Nanobody substitutions at the surface of a bacterial EthD domain-containing protein

The target was a bacterial EthD domain-containing protein with this sequence: MAKYVLLALNGPTDGEGDEQAFNTWYDEVHLPDLLSIDGVTSARRYKVVLGNRVEWPYVAAYEIETDDVEAFMNDLGTKPRPFTPTMDRTRSGFVLAQQISE

The starting binder was this nanobody: QLQLVESGGGLVQAGGSLRLSCTASGRTFLMGWFRQGPGKEREFVARIYWLGHSTYYADSVKGRFTISRDNAKNTLYLQMNSLKSEDTAVYYCAAKINPWNTDLEEADSWGKGTRVTVSS

The two are predicted to dock like this:
Amino acid sequence: MAKYVLLALNGPTDGEGDEQAFNTWYDEVHLPDLLSIDGVTSARRYKVVLGNRVEWPYVAAYEIETDDVEAFMNDLGTKPRPFTPTMDRTRSGFVLAQQISE
Amino acid sequence: QLQLVESGGGLVQAGGSLRLSCTASGRTFLMGWFRQGPGKEREFVARIYWLGHSTYYADSVKGRFTISRDNAKNTLYLQMNSLKSEDTAVYYCAAKINPWNTDLEEADSWGKGTRVTVSS
């Protein structure tokens, strides 16, 4: 099986209390949901403390083992996962990268 | 802003072939084709994922149409063979940038369309 990391780059909307609501939802609902997917071997969240050309305040990192990464990502997108209204959908991104070292 | 530009439409005889192209201004996770015939609602034709290994077709076009992509050129193709009069439509390119929702009906960007007319 090949190993990958999926980095989800995002942040909250700008309202009062939105950051707390966003982080609570992410930590208690979203991260455990993604960790439960076959092939996801770990899930961790990070707050960005230093970046260059980075517009997202948070990173979620998912380690993935799969024989077919296209199928894995395809299947990930087919399950409805309602996002908190406190996620800023206009400022999000992702990186999917294959591990090339031990 | 992701931009999509279709080309390759035209007039063709029934039984003939056409190849449509759609050039994207950047990388996409999911691309596909929809079409809207005269007096009809827009309908799904085919889709393809970013590596090109997974493809899906509407029943009405299976075996006649082939979707493919060239990621070096950010270009999507639709090879249409054995064309029928019911294939007459404006064909639209659609794309999703992110993997979180694969419902191509809710595409992030749509092209302006290219017209295909199949005459008998």

Residues are numbered sequentially along each chain, without an antibody numbering scheme. Every structure here was computed, and every statement about binding is a prediction drawn from a modelled interface.

The site combined a helix of the target, carrying Val69, Glu70, Met73, Asn74 and Gly77, with the hydrophobic strand residues Leu6, Phe94 and Leu96. Binder residues 51 to 54 offered backbone hydrogen bonds to the target's Glu70. The binder's Phe29, Trp50 and Pro99 gathered around target Met73, its Trp100 lay on nearby hydrophobic side chains, and its Thr102 hydrogen-bonded to target Gly77. Each variant was made from, and compared with, the best design so far, which I will call the template.

We begin with histidine in place of Gly52 and glycine in place of Tyr56. The modelled interface deteriorated sharply. Gly52 had bonded to target Glu70 through its backbone, while Tyr56 had no lasting contact, and the variant could not be placed reliably on the target. The loop may need glycine's flexibility, or the tyrosine may support the nanobody's fold.

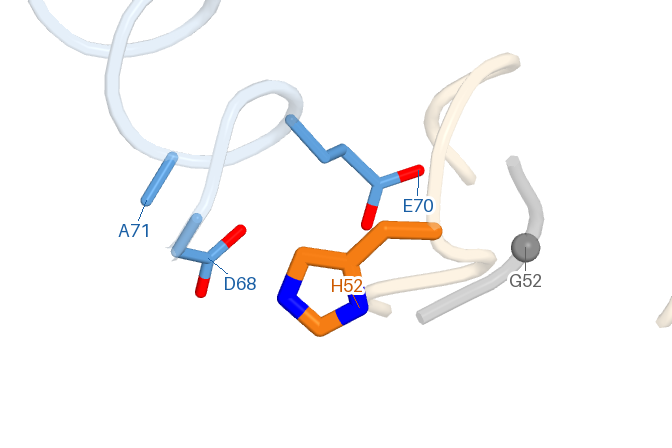
Histidine in place of Gly52, overlaid on the template's pose near target Asp68, Glu70 and Ala71, with the old residue gray, the new one orange and the target's residues blue. The close-ups each come from a single predicted structure, whose polar contacts are dashed; the text counts only contacts that most of the models share.

Next came asparagine in place of Ser54 and isoleucine in place of Pro99. Predicted affinity was higher, and this became the template. Asn54 kept the hydrogen bonding to target Glu70 and extended it to Asp68. Ile99 retained proline's contacts with target Met73 and Phe94 and also reached Leu6, while the neighbouring binder Trp100 traded target Leu6 for Leu34. Either substitution could have supplied the gain.

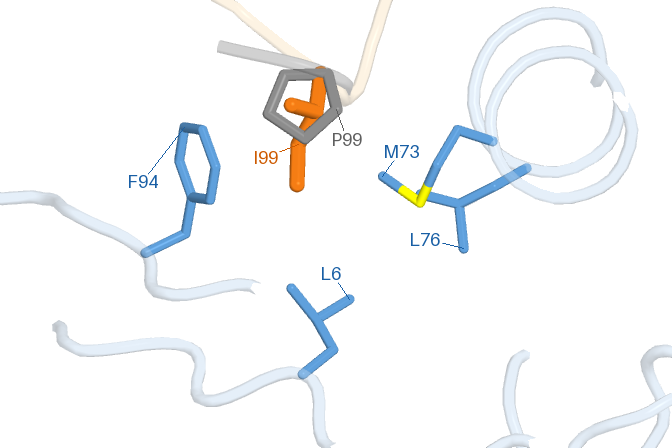
Isoleucine in place of Pro99, with target Leu6, Met73, Leu76 and Phe94.

With phenylalanine in place of Trp50, the modelled interaction got much weaker. Tryptophan had rested against target Val69, Glu70, Met73 and Leu96, and the variant had no dependable pose. The contacts did not reveal why the smaller ring fared so poorly in this template.

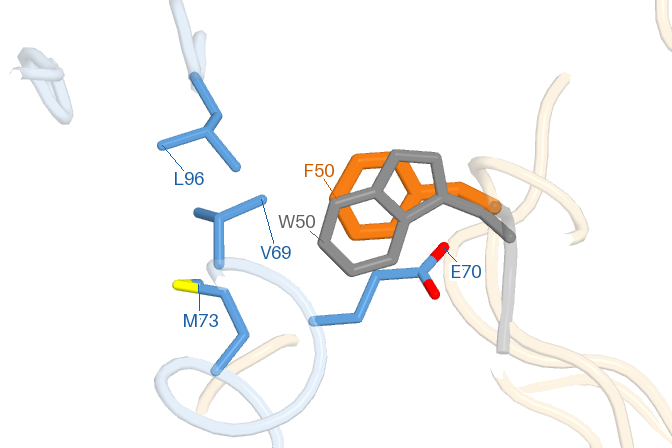
Phenylalanine in place of Trp50, with target Val69, Glu70, Met73 and Leu96.

Isoleucine in place of His53 was expected to hurt badly. Histidine had leaned on target Glu70 and bonded to it through the backbone, and no convincing complex emerged with isoleucine. A nonpolar side chain that branches close to the backbone may suit neither this turn nor its acidic surroundings.

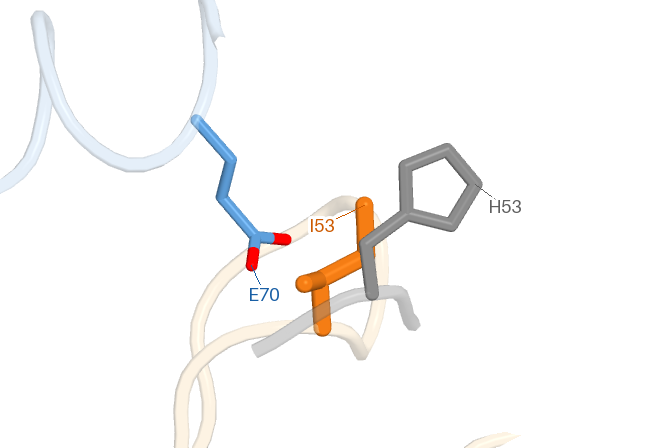
Isoleucine in place of His53, beside target Glu70.

Glutamine in place of Tyr49, together with serine in place of Asn101, was predicted to weaken binding greatly. Tyr49 had covered target Glu70 and Asn74 and hydrogen-bonded to the latter, whereas Asn101 only grazed target Gly77. The variant's position was uncertain. Losing the ring is a plausible cause, but neither substitution was tested alone.

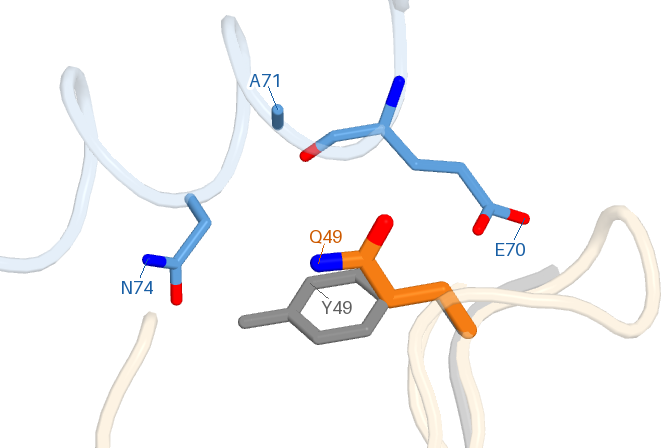
Glutamine in place of Tyr49, overlaid on the template's pose near target Glu70, Ala71 and Asn74.

For aspartate in place of Leu51, predicted affinity was far lower. Leucine had lain against target Glu70 while its backbone bonded to the same residue, and the variant found no clear fit. A negative charge so near the target's carboxylate would probably be repelled.

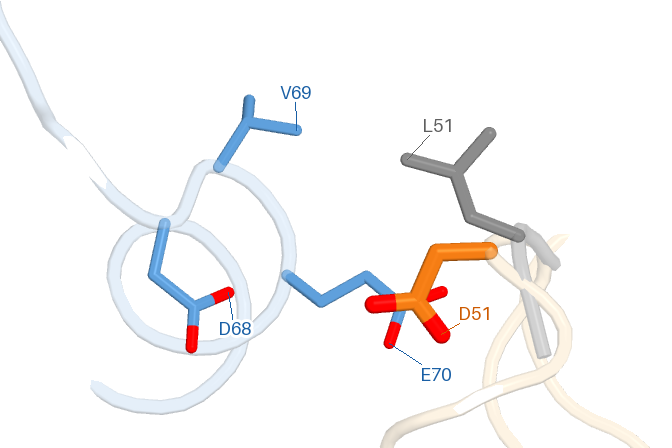
Aspartate in place of Leu51, overlaid on the template's pose near target Asp68, Val69 and Glu70.

With lysine in place of His53, the modelled interface improved, and the substitution was carried forward. The backbone bond to target Glu70 survived, while the side chain moved from Glu70 to lie against target Asp68. A flexible, positively charged residue plausibly complemented this acidic patch, although no salt bridge was seen.

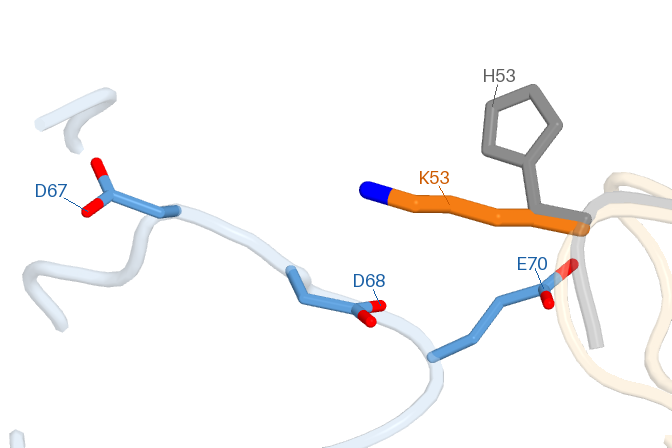
Lysine in place of His53, with target Asp67, Asp68 and Glu70.

Isoleucine in place of Trp50 made the modelled interaction much weaker. Where tryptophan had spanned target Val69, Glu70, Met73 and Leu96, isoleucine merely brushed Glu70. New hydrogen bonds elsewhere, including one from binder Lys53 to the backbone of target Asp67, did not compensate. The short, branched side chain apparently could not cover the hydrophobic patch.

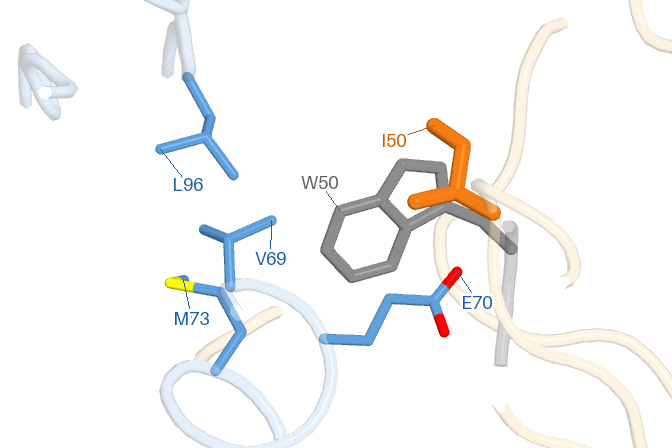
Isoleucine in place of Trp50, with target Val69, Glu70, Met73 and Leu96.

Proline in place of Ile99 restored the starting residue, and predicted affinity was much lower. Proline still met target Met73 and Phe94 but missed Leu6. Binder Trp100 shifted from target Leu34 and Phe83 to Leu6 and Ala8, and binder Thr102 lost its hydrogen bond to target Thr78. This suggested that isoleucine both filled space and positioned the rest of its loop.

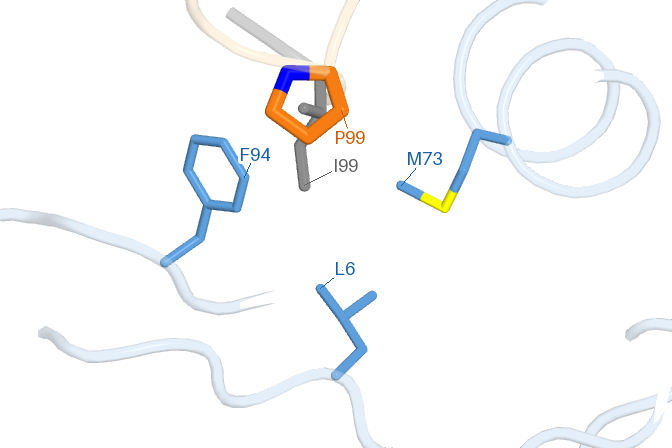
Proline in place of Ile99, with target Leu6, Met73 and Phe94.

Another variant had lysine in place of Tyr49 and tryptophan in place of Asn54. The modelled interface deteriorated severely, with no trustworthy arrangement of the two proteins. Between them, the old side chains had hydrogen-bonded to target Asp68, Glu70 and Asn74. Removing a ring at one position and crowding a polar contact at the other could each have contributed.

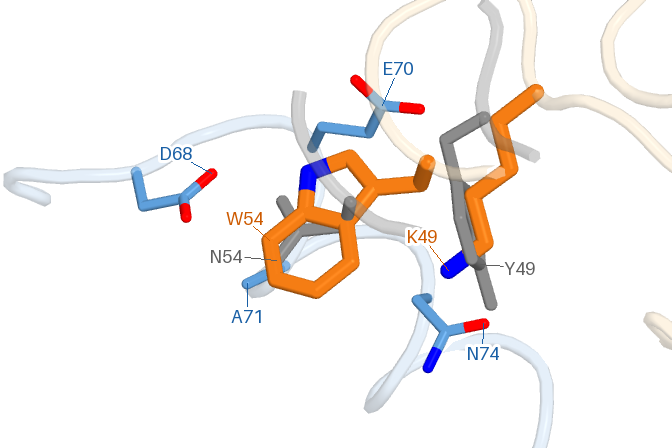
Tryptophan in place of Asn54 and lysine in place of Tyr49, with target Asp68, Glu70, Ala71 and Asn74.

Serine in place of Asn54, also a return to the starting residue, was predicted to weaken binding substantially. Serine still bonded to target Glu70 but no longer to Asp68, and binder Arg47 lost a hydrogen bond to target Asn74. Asparagine therefore mattered in its own right, probably because its longer amide could bridge both acidic residues.

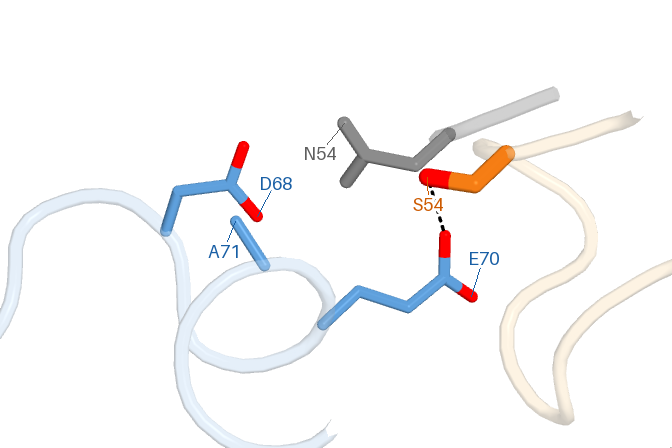
Serine in place of Asn54, with target Asp68, Glu70 and Ala71.

Phenylalanine in place of Trp50 was then tried on the current template. The modelled interaction got stronger, and this variant became the template. Phenylalanine kept the contacts with target Val69, Glu70, Met73 and Leu96. Binder Trp100 gained target His30 and Arg81, although binder Arg47 gave up its bond to target Asn74. The earlier phenylalanine variant differed only in having histidine at 53 where this one had lysine, so the outcome seemed to depend on that neighbour, for reasons the contacts left unclear.

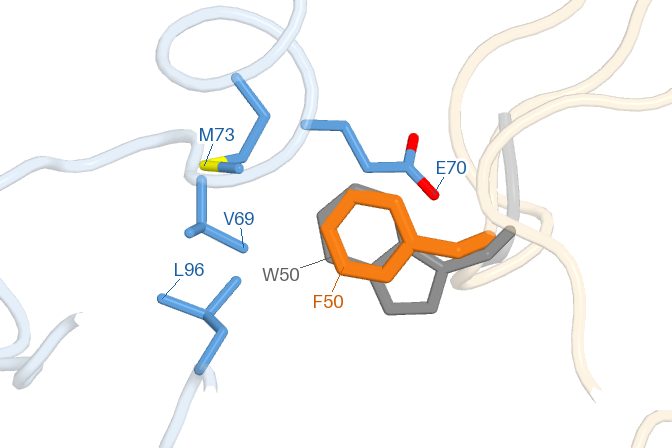
Phenylalanine in place of Trp50, among target Val69, Glu70, Met73 and Leu96.

Leucine in place of Phe50, paired with valine in place of Asn54, was expected to hurt considerably. The binder had no settled position on the target. Leucine lacked the flat ring that had met target Val69, Met73 and Leu96, and valine's side chain could not hydrogen-bond to target Asp68 or Glu70. Either loss might have been enough.

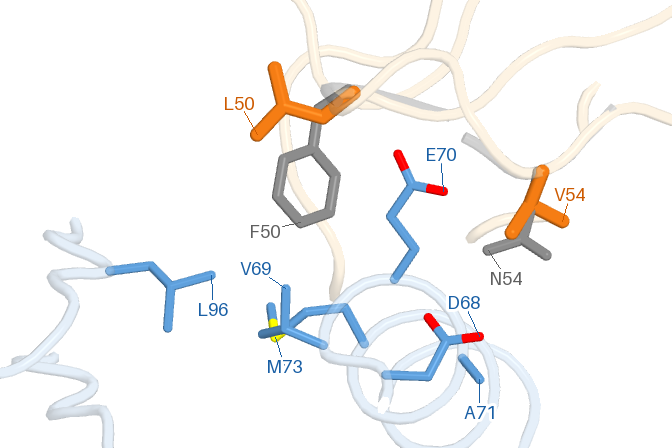
Valine in place of Asn54 and leucine in place of Phe50, overlaid on the template's pose near target Asp68, Val69, Glu70, Met73 and Leu96.

With arginine in place of Leu51 and serine in place of Trp100, predicted affinity was far lower, and the pose was unreliable. Leu51 had contacted target Glu70, and Trp100 had nestled among target His30, Leu34, Leu76, Arg81 and Phe83. Serine could hardly fill that space, but arginine may also have disturbed the other loop.

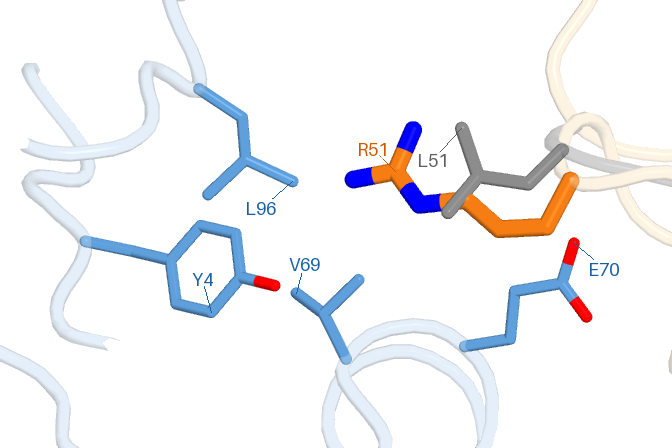
Arginine in place of Leu51, overlaid on the template's pose near target Tyr4, Val69, Glu70 and Leu96.

Then came phenylalanine in place of Leu51 and glutamine in place of Ile99. The modelled interface deteriorated greatly, leaving no credible pose to inspect. The ring may have crowded the loop around target Glu70, and a polar amide may have been a poor partner for target Leu6, Met73 and Phe94.

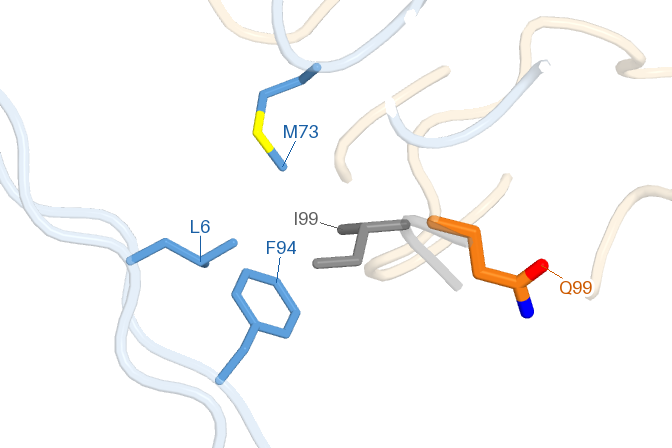
Glutamine in place of Ile99, overlaid on the template's pose near target Leu6, Met73 and Phe94.

Histidine in place of Arg47, with arginine in place of Lys53, was predicted to weaken binding. Arg47 had only skimmed target Asn74, and histidine made no consistent contact. Arg53 preserved the positive charge and the backbone bond to target Glu70, and also rested against that residue. These small differences did not clearly explain the decline.

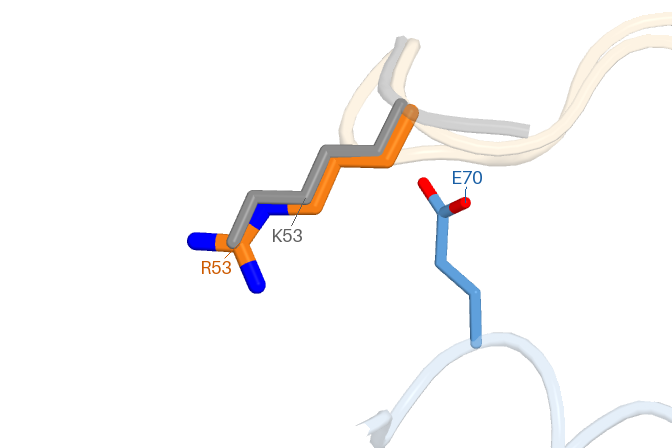
Arginine in place of Lys53, beside target Glu70.

The best design overall carried phenylalanine in place of Trp50, lysine in place of His53, asparagine in place of Ser54 and isoleucine in place of Pro99. Its interface was modelled with confidence, and its predicted affinity was far higher than that of the starting nanobody.

Its sequence was: QLQLVESGGGLVQAGGSLRLSCTASGRTFLMGWFRQGPGKEREFVARIYFLGKNTYYADSVKGRFTISRDNAKNTLYLQMNSLKSEDTAVYYCAAKINIWNTDLEEADSWGKGTRVTVSS

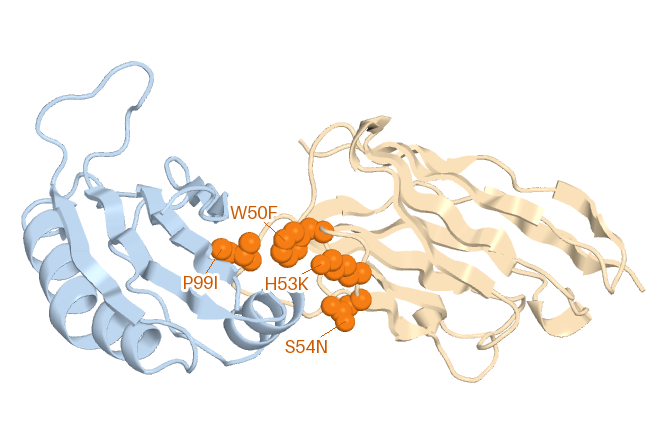
The whole final complex, with the target pale blue, the binder pale orange and the side chains that differ from the start shown as orange spheres.

So what did this target want from a binder? At the target's acidic patch, the predictions favoured a loop presenting the backbone of binder residues 51 to 54 to Glu70, with leucine and glycine retained at 51 and 52, lysine at 53, and an asparagine at 54 that also reached target Asp68. On the hydrophobic surface around target Met73, they favoured an aromatic ring at binder position 50, with the better ring depending on the surrounding loop, and isoleucine at 99. The binder's Phe29, Tyr49 and Trp100 supplied further aromatic packing and its Thr102 bonded to the helix, though none of these was tested alone.

The predictions argued against an acidic residue at binder position 51, isoleucine at 50 or 53, serine at 54 and proline at 99. Variants that replaced Tyr49, Gly52 or Trp100 also fared poorly, always alongside a second substitution, so the cautious choice would be to keep those residues.